Q: The target is the energy transducer TonB from Bacteroidota, and the binder is a nanobody.
Target sequence: MKVYYLILAVMISPLVGMSQVVEATESKEEVYTIVERMPEFPGGNKAMFEFLGNNIEYPPKAKAKNIQGKVYVNFTISKDGTIRDVKVLRKAHKLLDAEAVRVIKIMPDWIPGMQRGEMVSVSYNLPINFSLTGRKKKNKK
Starting nanobody sequence: QVQLVESGGGLVQAGGSLRLSCAASGFTISNAIVYWYRQAPGKEREWVAAIIVGVGMTEYADSVKGRFTISRDNAKNTVYLQMNSLKPEDTAVYYCYVKGKDEYWGQGTQVTVSA

Predicted complex (target, then binder):
């Protein structure tokens, strides 16, 4: 998509010499939230869980301060499977939010959603939970 | 050498509770994904629950969601499966599983839920 502007103002010649502005228009496609077939991470929910396990990191500063919480990330899976418009829907803490967004942005392309036999863009919500619920023993001296 | 040892199985009445343990040796579970599977007599092994140990993120099969809770104790290098509101259909051998470079299975622990 490209935008350019052309002005032809110095001629008294035919109007065909008028400037023509071709604006790149942002395509406003409909984004669904519920469809007949929801988009799917390649390999399904098991593969998505494995992807998260292999790529997500507890932020060290958050871990050191015992900062925990659930981040709800919203993103759009386009009809070509690409991820866009990644945002935090419900915050937990800026360190956790940033890590949740980072891991979503590095996901592979998804299998797009389908409605009435057509691939469509779908808004998807993914909760990412950061928990330190494992027993942490402190040494006593 | 990687070892996974399950314990905590047994016989329990319907509605009862059990806590299974999966103790790991030969690696530190803090960077692992630990799975629980089960296999009932004459059935295929099925996934039950999983935990991304490093961040504490969990997932559950629909059949156990709300009744089972997976947790860990990194100091003991152990993952737990708390099983509440047990039903006869939960009767199975329960296995813990870790996928690293290779697949590692525990030997399993029997859970029997009587009516």
């Amino acid at each position: 998509m490209k935008v350019y502007y052309l002005i032809l103002a110095v001629m008294i010649s035919p109007l065909v010499g008028m400037s023509q502005v071709v604006e790149a228009t942002e395509s406003k496609e409909e984004v669904y939230t519920i469809v007949e077939r929801m988009p799917e991470f390649p390999g399904g929910n098991k593969a998505m869980f494995e992807f998260l396990g292999n790529n997500i990191e507890y932020p060290p500063k958050a871990k050191a301060k015992n900062i925990q919480g659930k981040v709800y990330v919203n993103f759009t899976i386009s009809k070509d499977g690409t991820i866009r418009d990644v945002k935090v829907l419900r915050k937990a803490h800026k360190l956790l939010d940033a890590e949740a967004v980072r891991v979503i942005k590095i996901m592979p392309d998804w299998i797009p959603g389908m409605q009435r036999g057509e691939m469509v863009s779908v808004s998807y919500n993914l909760p990412i939970n950061f928990s330190l619920t494992g027993r942490k023993k402190k040494n006593k001296k | 050498q990687v070892q996974l040892v399950e314990s905590g199985g047994g016989l329990v009445q319907a509605g009862g509770s059990l806590r299974l343990s999966c103790a790991a040796s030969g690696f530190t579970i803090s960077n692992a994904i630990v799975y629980w599977y089960r296999q009932a007599p004459g059935k295929e092994r099925e996934w039950v629950a999983a935990i991304i140990v490093g961040v504490g993120m969990t997932e559950y099969a629909d059949s156990v969601k709300g009744r089972f809770t997976i947790s860990r104790d990194n100091a003991k290098n152990t993952v737990y499966l708390q099983m509440n509101s047990l039903k006869p259909e939960d009767t199975a051998v329960y296995y813990c599983y870790v996928k690293g470079k290779d697949e590692y299975w525990g030997q399993g622990t029997q859970v029997t839920v009587s009516a």
Every structure and every binding effect discussed here is computed, not measured. Take the mutation I52L, in the nanobody's CDR2 loop. What does it do?

A: It is predicted to diminish binding by a wide margin, so the starting sequence stays the working design. Ile52 (numbered by simple position in the chain) packs against the target's Phe49, Leu52 and Gly53. Leucine is just as greasy and the same size, but branches at a different point, so shape probably matters here. The variant's own pose is too uncertain to show which contacts survive.

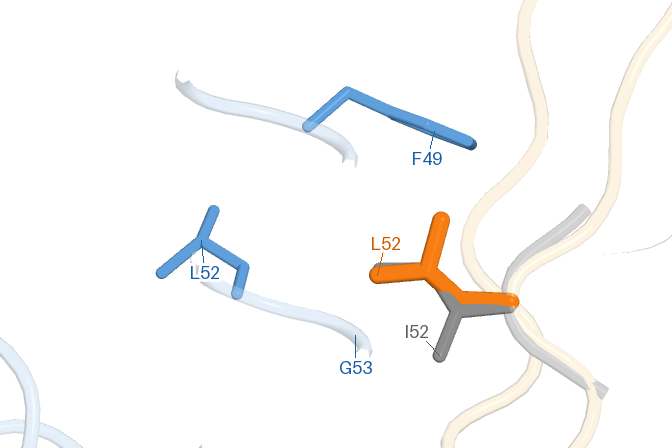
Close-up of I52L, with the old side chain in gray, the new one in orange and the target's Phe49, Leu52 and Gly53 in blue. Each close-up shows one of several predicted models, with close polar atoms joined by dashes; the description keeps to bonds found in a majority of the models.

Q: The next step pairs two CDR2 mutations, I52Q and M57Q. How does the pair fare?

A: Predicted binding is much weaker, and neither mutation is kept. Ile52 sits on the target's Phe49, Leu52 and Gly53, while Met57 covers its Leu52 and Ile128. Glutamine is polar, and likely a poor match for such a greasy surface. The two changes came together, so the loss can't be divided between them, and no reliable pose shows the new contacts.

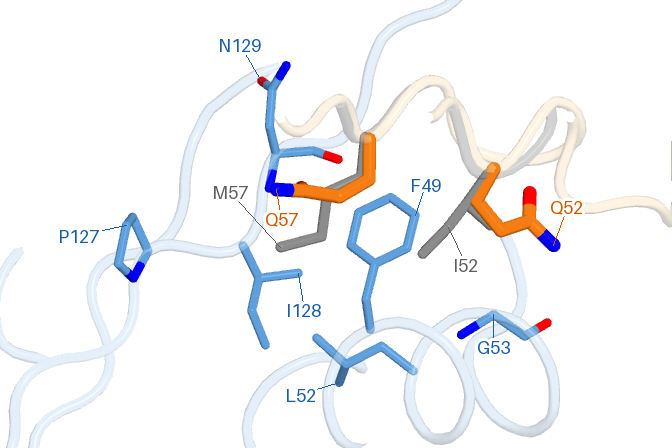
Close-up of I52Q and M57Q, laid onto the earlier design's pose, with the target's Phe49, Leu52, Gly53 and Ile128 among the residues drawn.

Q: Now CDR1: Y35F, which removes only a hydroxyl group from the working design.

A: This one is predicted to diminish binding, though less drastically than the two steps before it. Tyr35 hydrogen-bonds to the target's Glu50. Phenylalanine keeps the ring but can't make that bond, which probably accounts for the loss, although the variant's pose is not dependable enough to confirm it. Tyr35 stays.

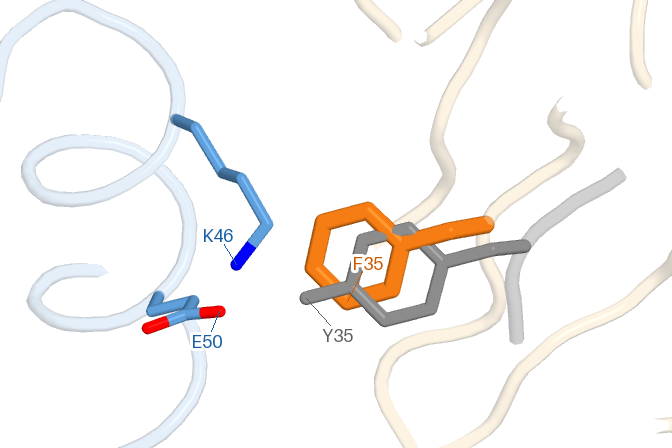
Close-up of Y35F beside the target's Lys46 and Glu50.

Q: Back in CDR2, V55F and M57L are made together. What is the result?

A: Much weaker predicted binding; the working design is unchanged. Val55 packs on the target's Ile56, Tyr58 and Phe130, and its backbone pairs with the backbone of Ser131. Met57 lies on Leu52 and Ile128. Phenylalanine is far bulkier than valine and may not fit, but the step doesn't separate that from the effect of the new leucine, and the model offers no trustworthy contacts for either.

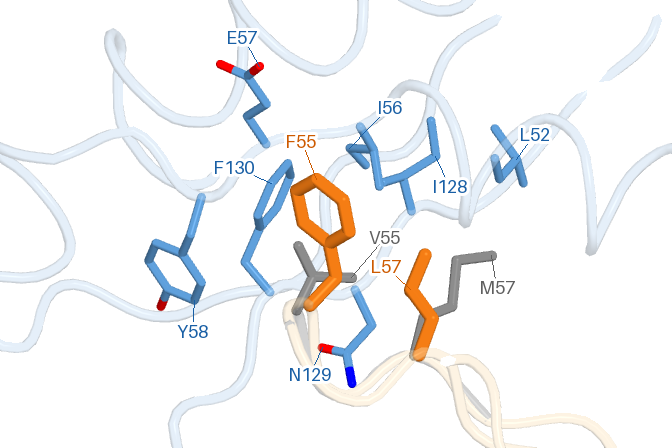
Close-up of V55F and M57L, laid onto the earlier design's pose, with the target's Leu52, Ile56, Tyr58, Ile128 and Phe130 among the residues drawn.

Q: What about I52L again, this time joined by G54L?

A: Predicted binding again drops sharply, and both mutations are dropped. Gly54 makes only slight contact with the target's Tyr58, so there was little there to lose. I52L did as badly alone, so this step says little about Leu54 itself. Once more, the pose can't be relied on.

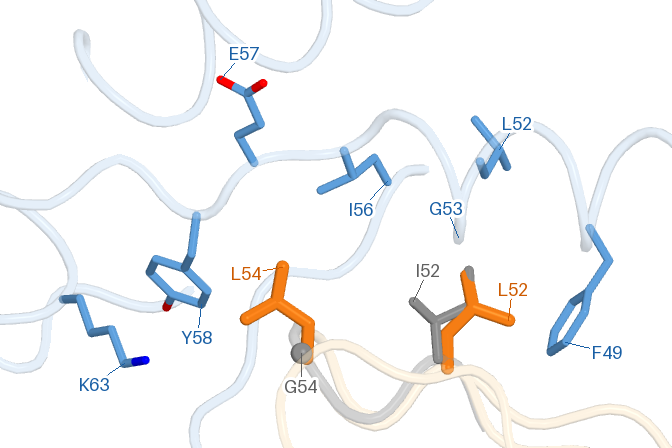
Close-up of I52L and G54L, with the target's Phe49, Leu52, Gly53 and Tyr58 among the residues drawn.

Q: And I52A with M57L?

A: The pair is predicted to diminish binding heavily, so the working design keeps Ile52 and Met57. Alanine is much smaller than isoleucine and would probably leave part of the surface around the target's Phe49, Leu52 and Gly53 uncovered. Leu57 may share the blame; the step can't tell, and its contacts are not confidently modelled.

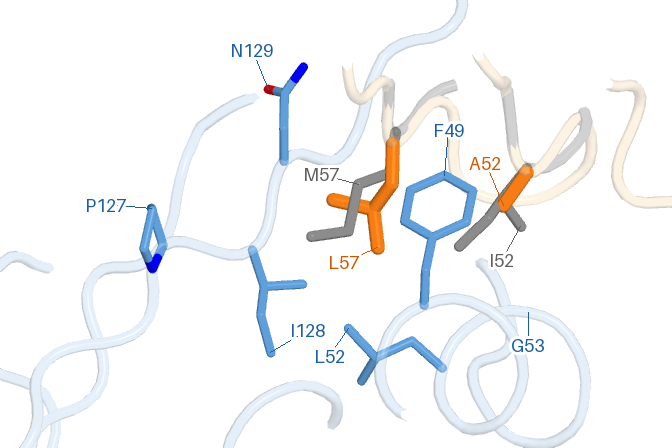
Close-up of I52A and M57L, laid onto the earlier design's pose, with the target's Phe49, Leu52, Gly53 and Ile128 among the residues drawn.

Q: Next door is Ile51, also in CDR2. The mutation is I51Y.

A: Much weaker predicted binding, so Ile51 remains. That is striking for a residue that only grazes the target's Phe49. The contacts don't explain it; one possibility is that the large tyrosine disturbs the nanobody's own loop, but without a firm pose that stays a guess.

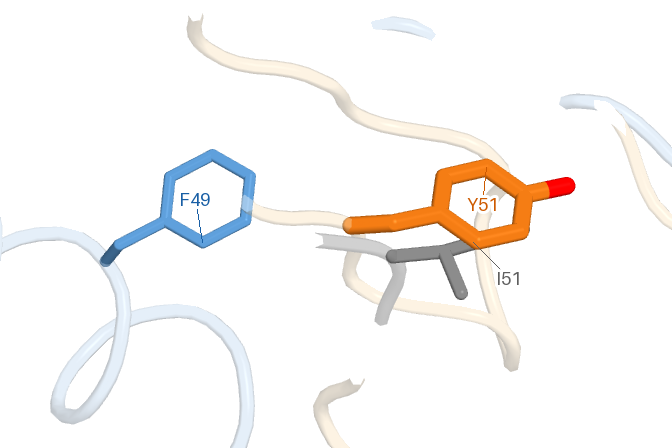
Close-up of I51Y near the target's Phe49.

Q: Position 55 comes up alone this time, as V55M.

A: Predicted binding is weaker, a clear loss but not among the largest. Val55 fills a spot against the target's Ile56, Tyr58 and Phe130. Methionine is also greasy, but longer and more flexible, which may suit this spot less well. The new contacts can't be read with confidence, and valine stays.

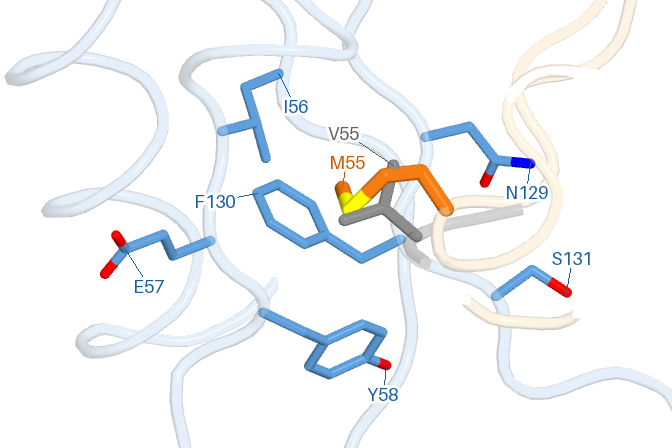
Close-up of V55M, with the target's Ile56, Tyr58, Phe130 and Ser131 among the residues drawn.

Q: And M57I, also a single mutation?

A: It is predicted to diminish binding severely, and Met57 is retained. Met57 reaches the target's Leu52 and Ile128 with a long, unbranched side chain. Isoleucine is greasy too, but shorter and branched close to the backbone, so it probably can't cover the same ground. The model doesn't settle on a pose that would show this.

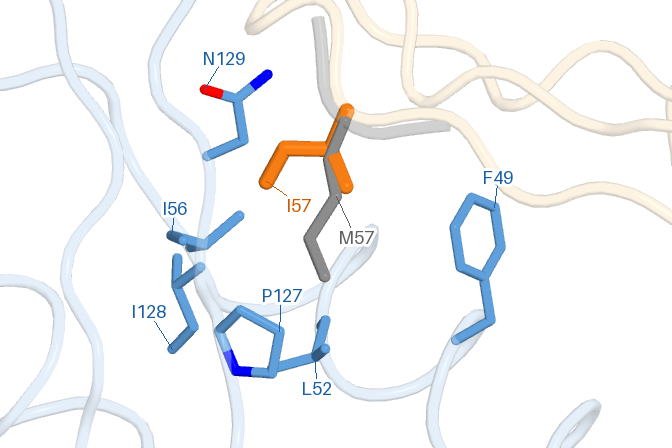
Close-up of M57I, laid onto the earlier design's pose, with the target's Phe49, Leu52 and Ile128 among the residues drawn.

Q: Then V55I, which adds a single carbon to the side chain.

A: Predicted binding is stronger, and V55I joins the working design. Ile55 keeps every listed contact of the valine: packing on the target's Ile56, Tyr58 and Phe130, and the backbone-to-backbone bond with Ser131. The likely gain is a little more greasy surface in the same place.

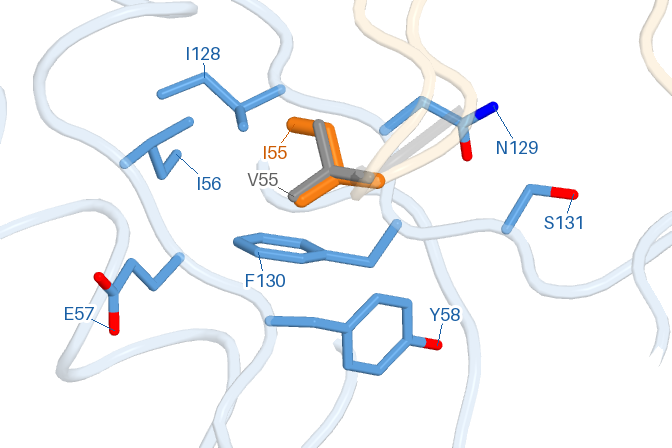
Close-up of V55I, with the target's Ile56, Tyr58, Phe130 and Ser131 among the residues drawn.

Q: With Ile55 in place, the next step combines Y35W in CDR1 with I55H in CDR2.

A: The pair is predicted to diminish binding strongly, and neither is carried forward. Tryptophan lacks the hydroxyl of Tyr35, which bonds to the target's Glu50, and histidine is more polar than the isoleucine resting on Ile56, Tyr58 and Phe130. Either change could plausibly hurt. The step doesn't say which does, and no dependable pose helps.

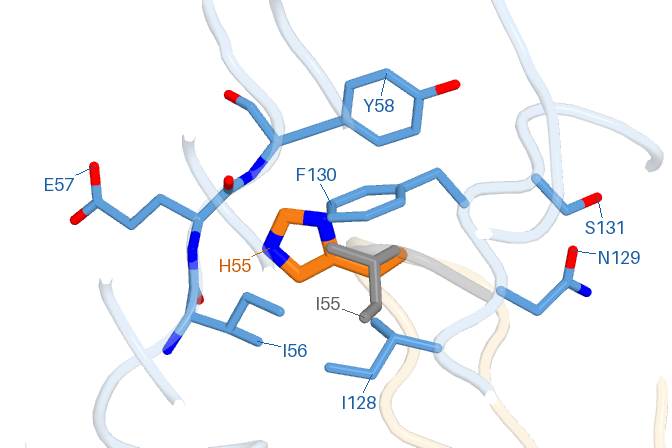
Close-up of I55H, laid onto the earlier design's pose, with the target's Ile56, Tyr58, Phe130 and Ser131 among the residues drawn.

Q: Two more CDR2 mutations together: G54R and E59N.

A: Together they are predicted to boost binding, and both enter the working design. Where Gly54 merely brushed the target's Tyr58, Arg54 packs on Glu57, forms a salt bridge with it, and hydrogen-bonds to the backbone of Gly53 and Ile56. Asn59 still packs on Phe49, as Glu59 did. Elsewhere, the nanobody's Asn74 gains a backbone-to-backbone bond with Gly134. The new contacts of Arg54 are a likely source of the gain, but E59N was never tested apart from it.

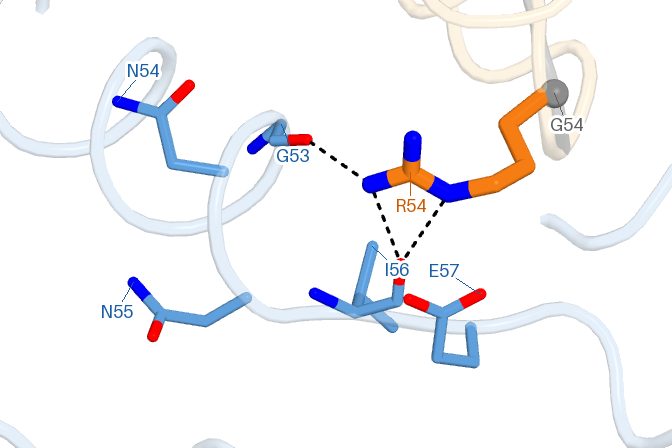
Close-up of G54R, with the target's Gly53, Ile56 and Glu57 among the residues drawn.

Q: The following step is G56D with T58E, adding two negative charges to CDR2.

A: Predicted binding is stronger, and both are kept. Yet the contacts don't explain it: residue 56 still only skims the target's Asn129 and Ser131, and residue 58 its Phe49. Nearby changes cut both ways. Met57 now packs on Phe49 and Ile55 on Ile128, but Arg54 loses its salt bridge with Glu57, and the backbone bond to Ser131 passes from Ile55 to Arg54. One plausible reason is longer-range attraction to the target's basic stretch, Arg135 to Lys137.

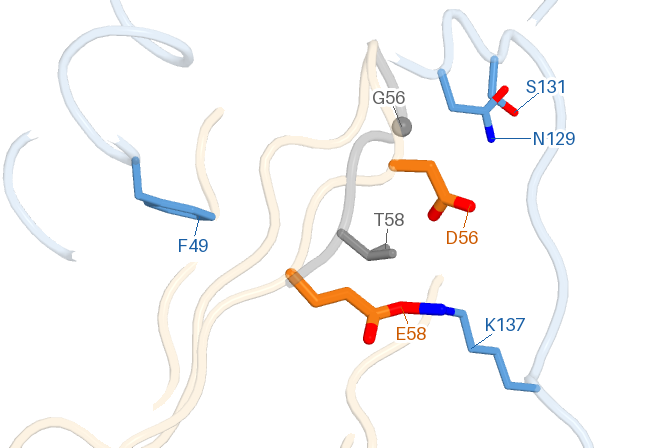
Close-up of G56D and T58E, with the target's Phe49, Asn129, Ser131 and Lys137.

Q: In CDR1, I33R puts a positive charge near the target's Glu50.

A: It is predicted to diminish binding, so Ile33 stays. On paper the arginine looks richer: it keeps the packing on the target's Phe49 and Gly53, and adds a salt bridge with Glu50 and hydrogen bonds to Asn54 and the backbone of Gly53. The contacts alone would suggest a gain. Perhaps the cost of stripping water from a charged side chain outweighs them.

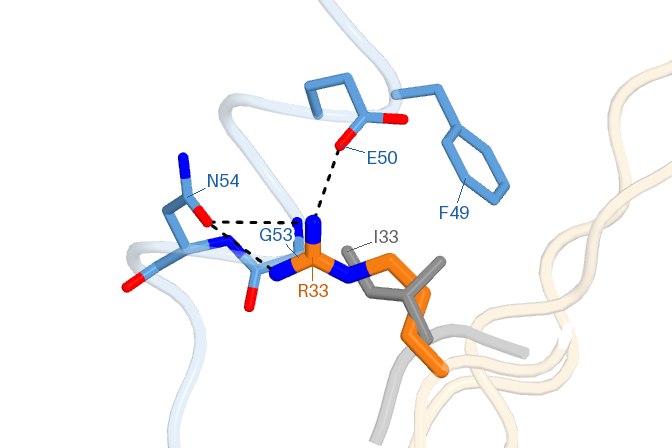
Close-up of I33R beside the target's Phe49, Glu50, Gly53 and Asn54.

Q: A50L enlarges a small CDR2 side chain. What follows?

A: Predicted binding is stronger, and Leu50 is adopted. Both the old and the new residue pack on the target's Phe49, but leucine probably covers more of it. Around it, Tyr35 now packs on Lys46 and Glu50, and Ile33 shifts its packing from Phe49 to Glu50. Arg54's backbone bond with Ser131 and Ile55's packing on Ile128 are lost, so the gain isn't free.

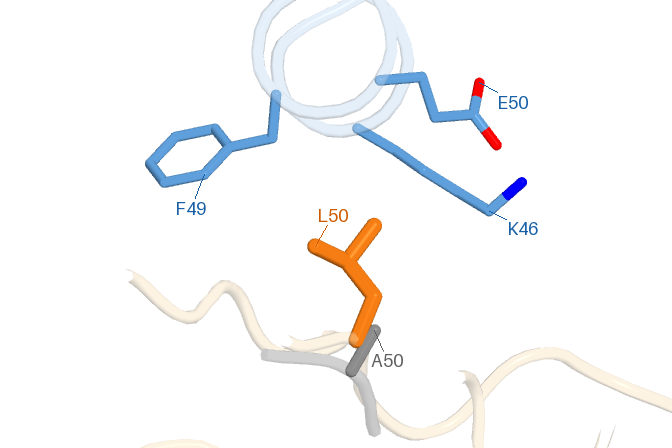
Close-up of A50L beside the target's Lys46, Phe49 and Glu50.

Q: Next, Y35L and D56N are applied together.

A: Predicted binding is far weaker, and both are rejected. Tyr35 packed on the target's Lys46 and Glu50 and hydrogen-bonded to Glu50; Leu35 hardly meets either and can't form the bond. Asn56 keeps the backbone bond to Asn129 and adds packing on Ser131. Tyr37 of the nanobody gains a bond to Lys46, while Glu58 loses its salt bridge with Arg135. The weakened contacts at position 35 probably matter, but the pair doesn't isolate them.

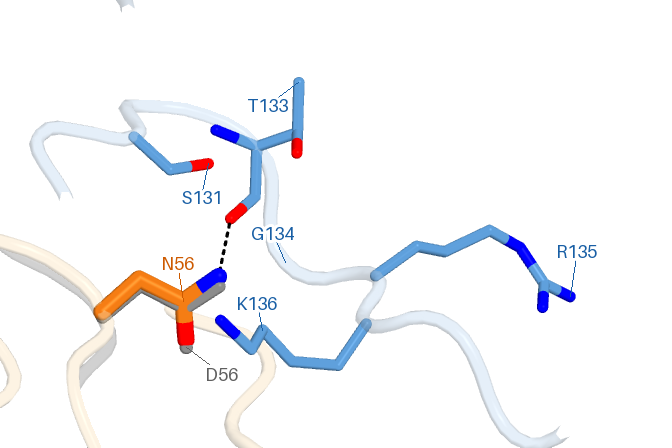
Close-up of D56N, with the target's Ser131 and Arg135 among the residues drawn.

Q: And M57L by itself, on the current working design?

A: It is predicted to diminish binding greatly, and Met57 stays. Here Met57 packs on the target's Phe49 and Ile128. Leucine is equally greasy but shorter and branched, so reach and flexibility probably count. The variant's pose is too unsure to check.

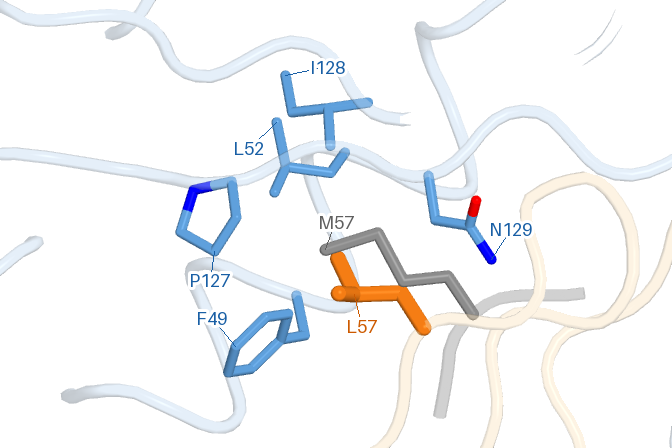
Close-up of M57L, with the target's Phe49, Leu52 and Ile128 among the residues drawn.

Q: Where does that leave the design?

A: The best design carries A50L, G54R, V55I, G56D, T58E and E59N, and its predicted binding is far stronger than the starting sequence's.
Final nanobody sequence: QVQLVESGGGLVQAGGSLRLSCAASGFTISNAIVYWYRQAPGKEREWVALIIVRIDMENYADSVKGRFTISRDNAKNTVYLQMNSLKPEDTAVYYCYVKGKDEYWGQGTQVTVSA

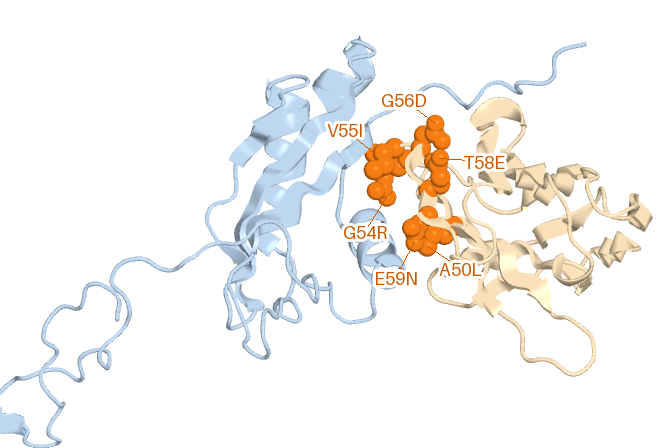
The whole final complex, with the target in pale blue, the nanobody in pale orange and the side chains that differ from the start as orange spheres.

Q: So what does this target want from a binder?

A: The predictions favor a greasy CDR2 core over the target's Phe49, Leu52, Gly53 and Ile128. Position 52 wants isoleucine: leucine fails even alone, and the steps with alanine or glutamine fail too. Position 57 wants methionine, since leucine and isoleucine each fail alone. Position 55 favors isoleucine over valine, and valine over methionine; the steps with phenylalanine or histidine there also lose, though each carried a second mutation. Leucine at 50 is favored over alanine for covering Phe49.

Around that core, polar groups help where they have partners. Position 35 wants tyrosine, with both its ring and its hydroxyl, facing Lys46 and Glu50. Arg54 bonds to the backbone of Gly53 and Ile56, and Glu58 pairs with Arg135, though each arrived with another mutation, so their separate worth is unproven. Arg72, in the framework and never varied, bonds to the backbone of Ser131 and Thr133.

What to avoid, on these predictions, is reshaping the side chains at 52 and 57, putting a bulky tyrosine at 51, or trading Ile33 for a charge merely because it adds contacts.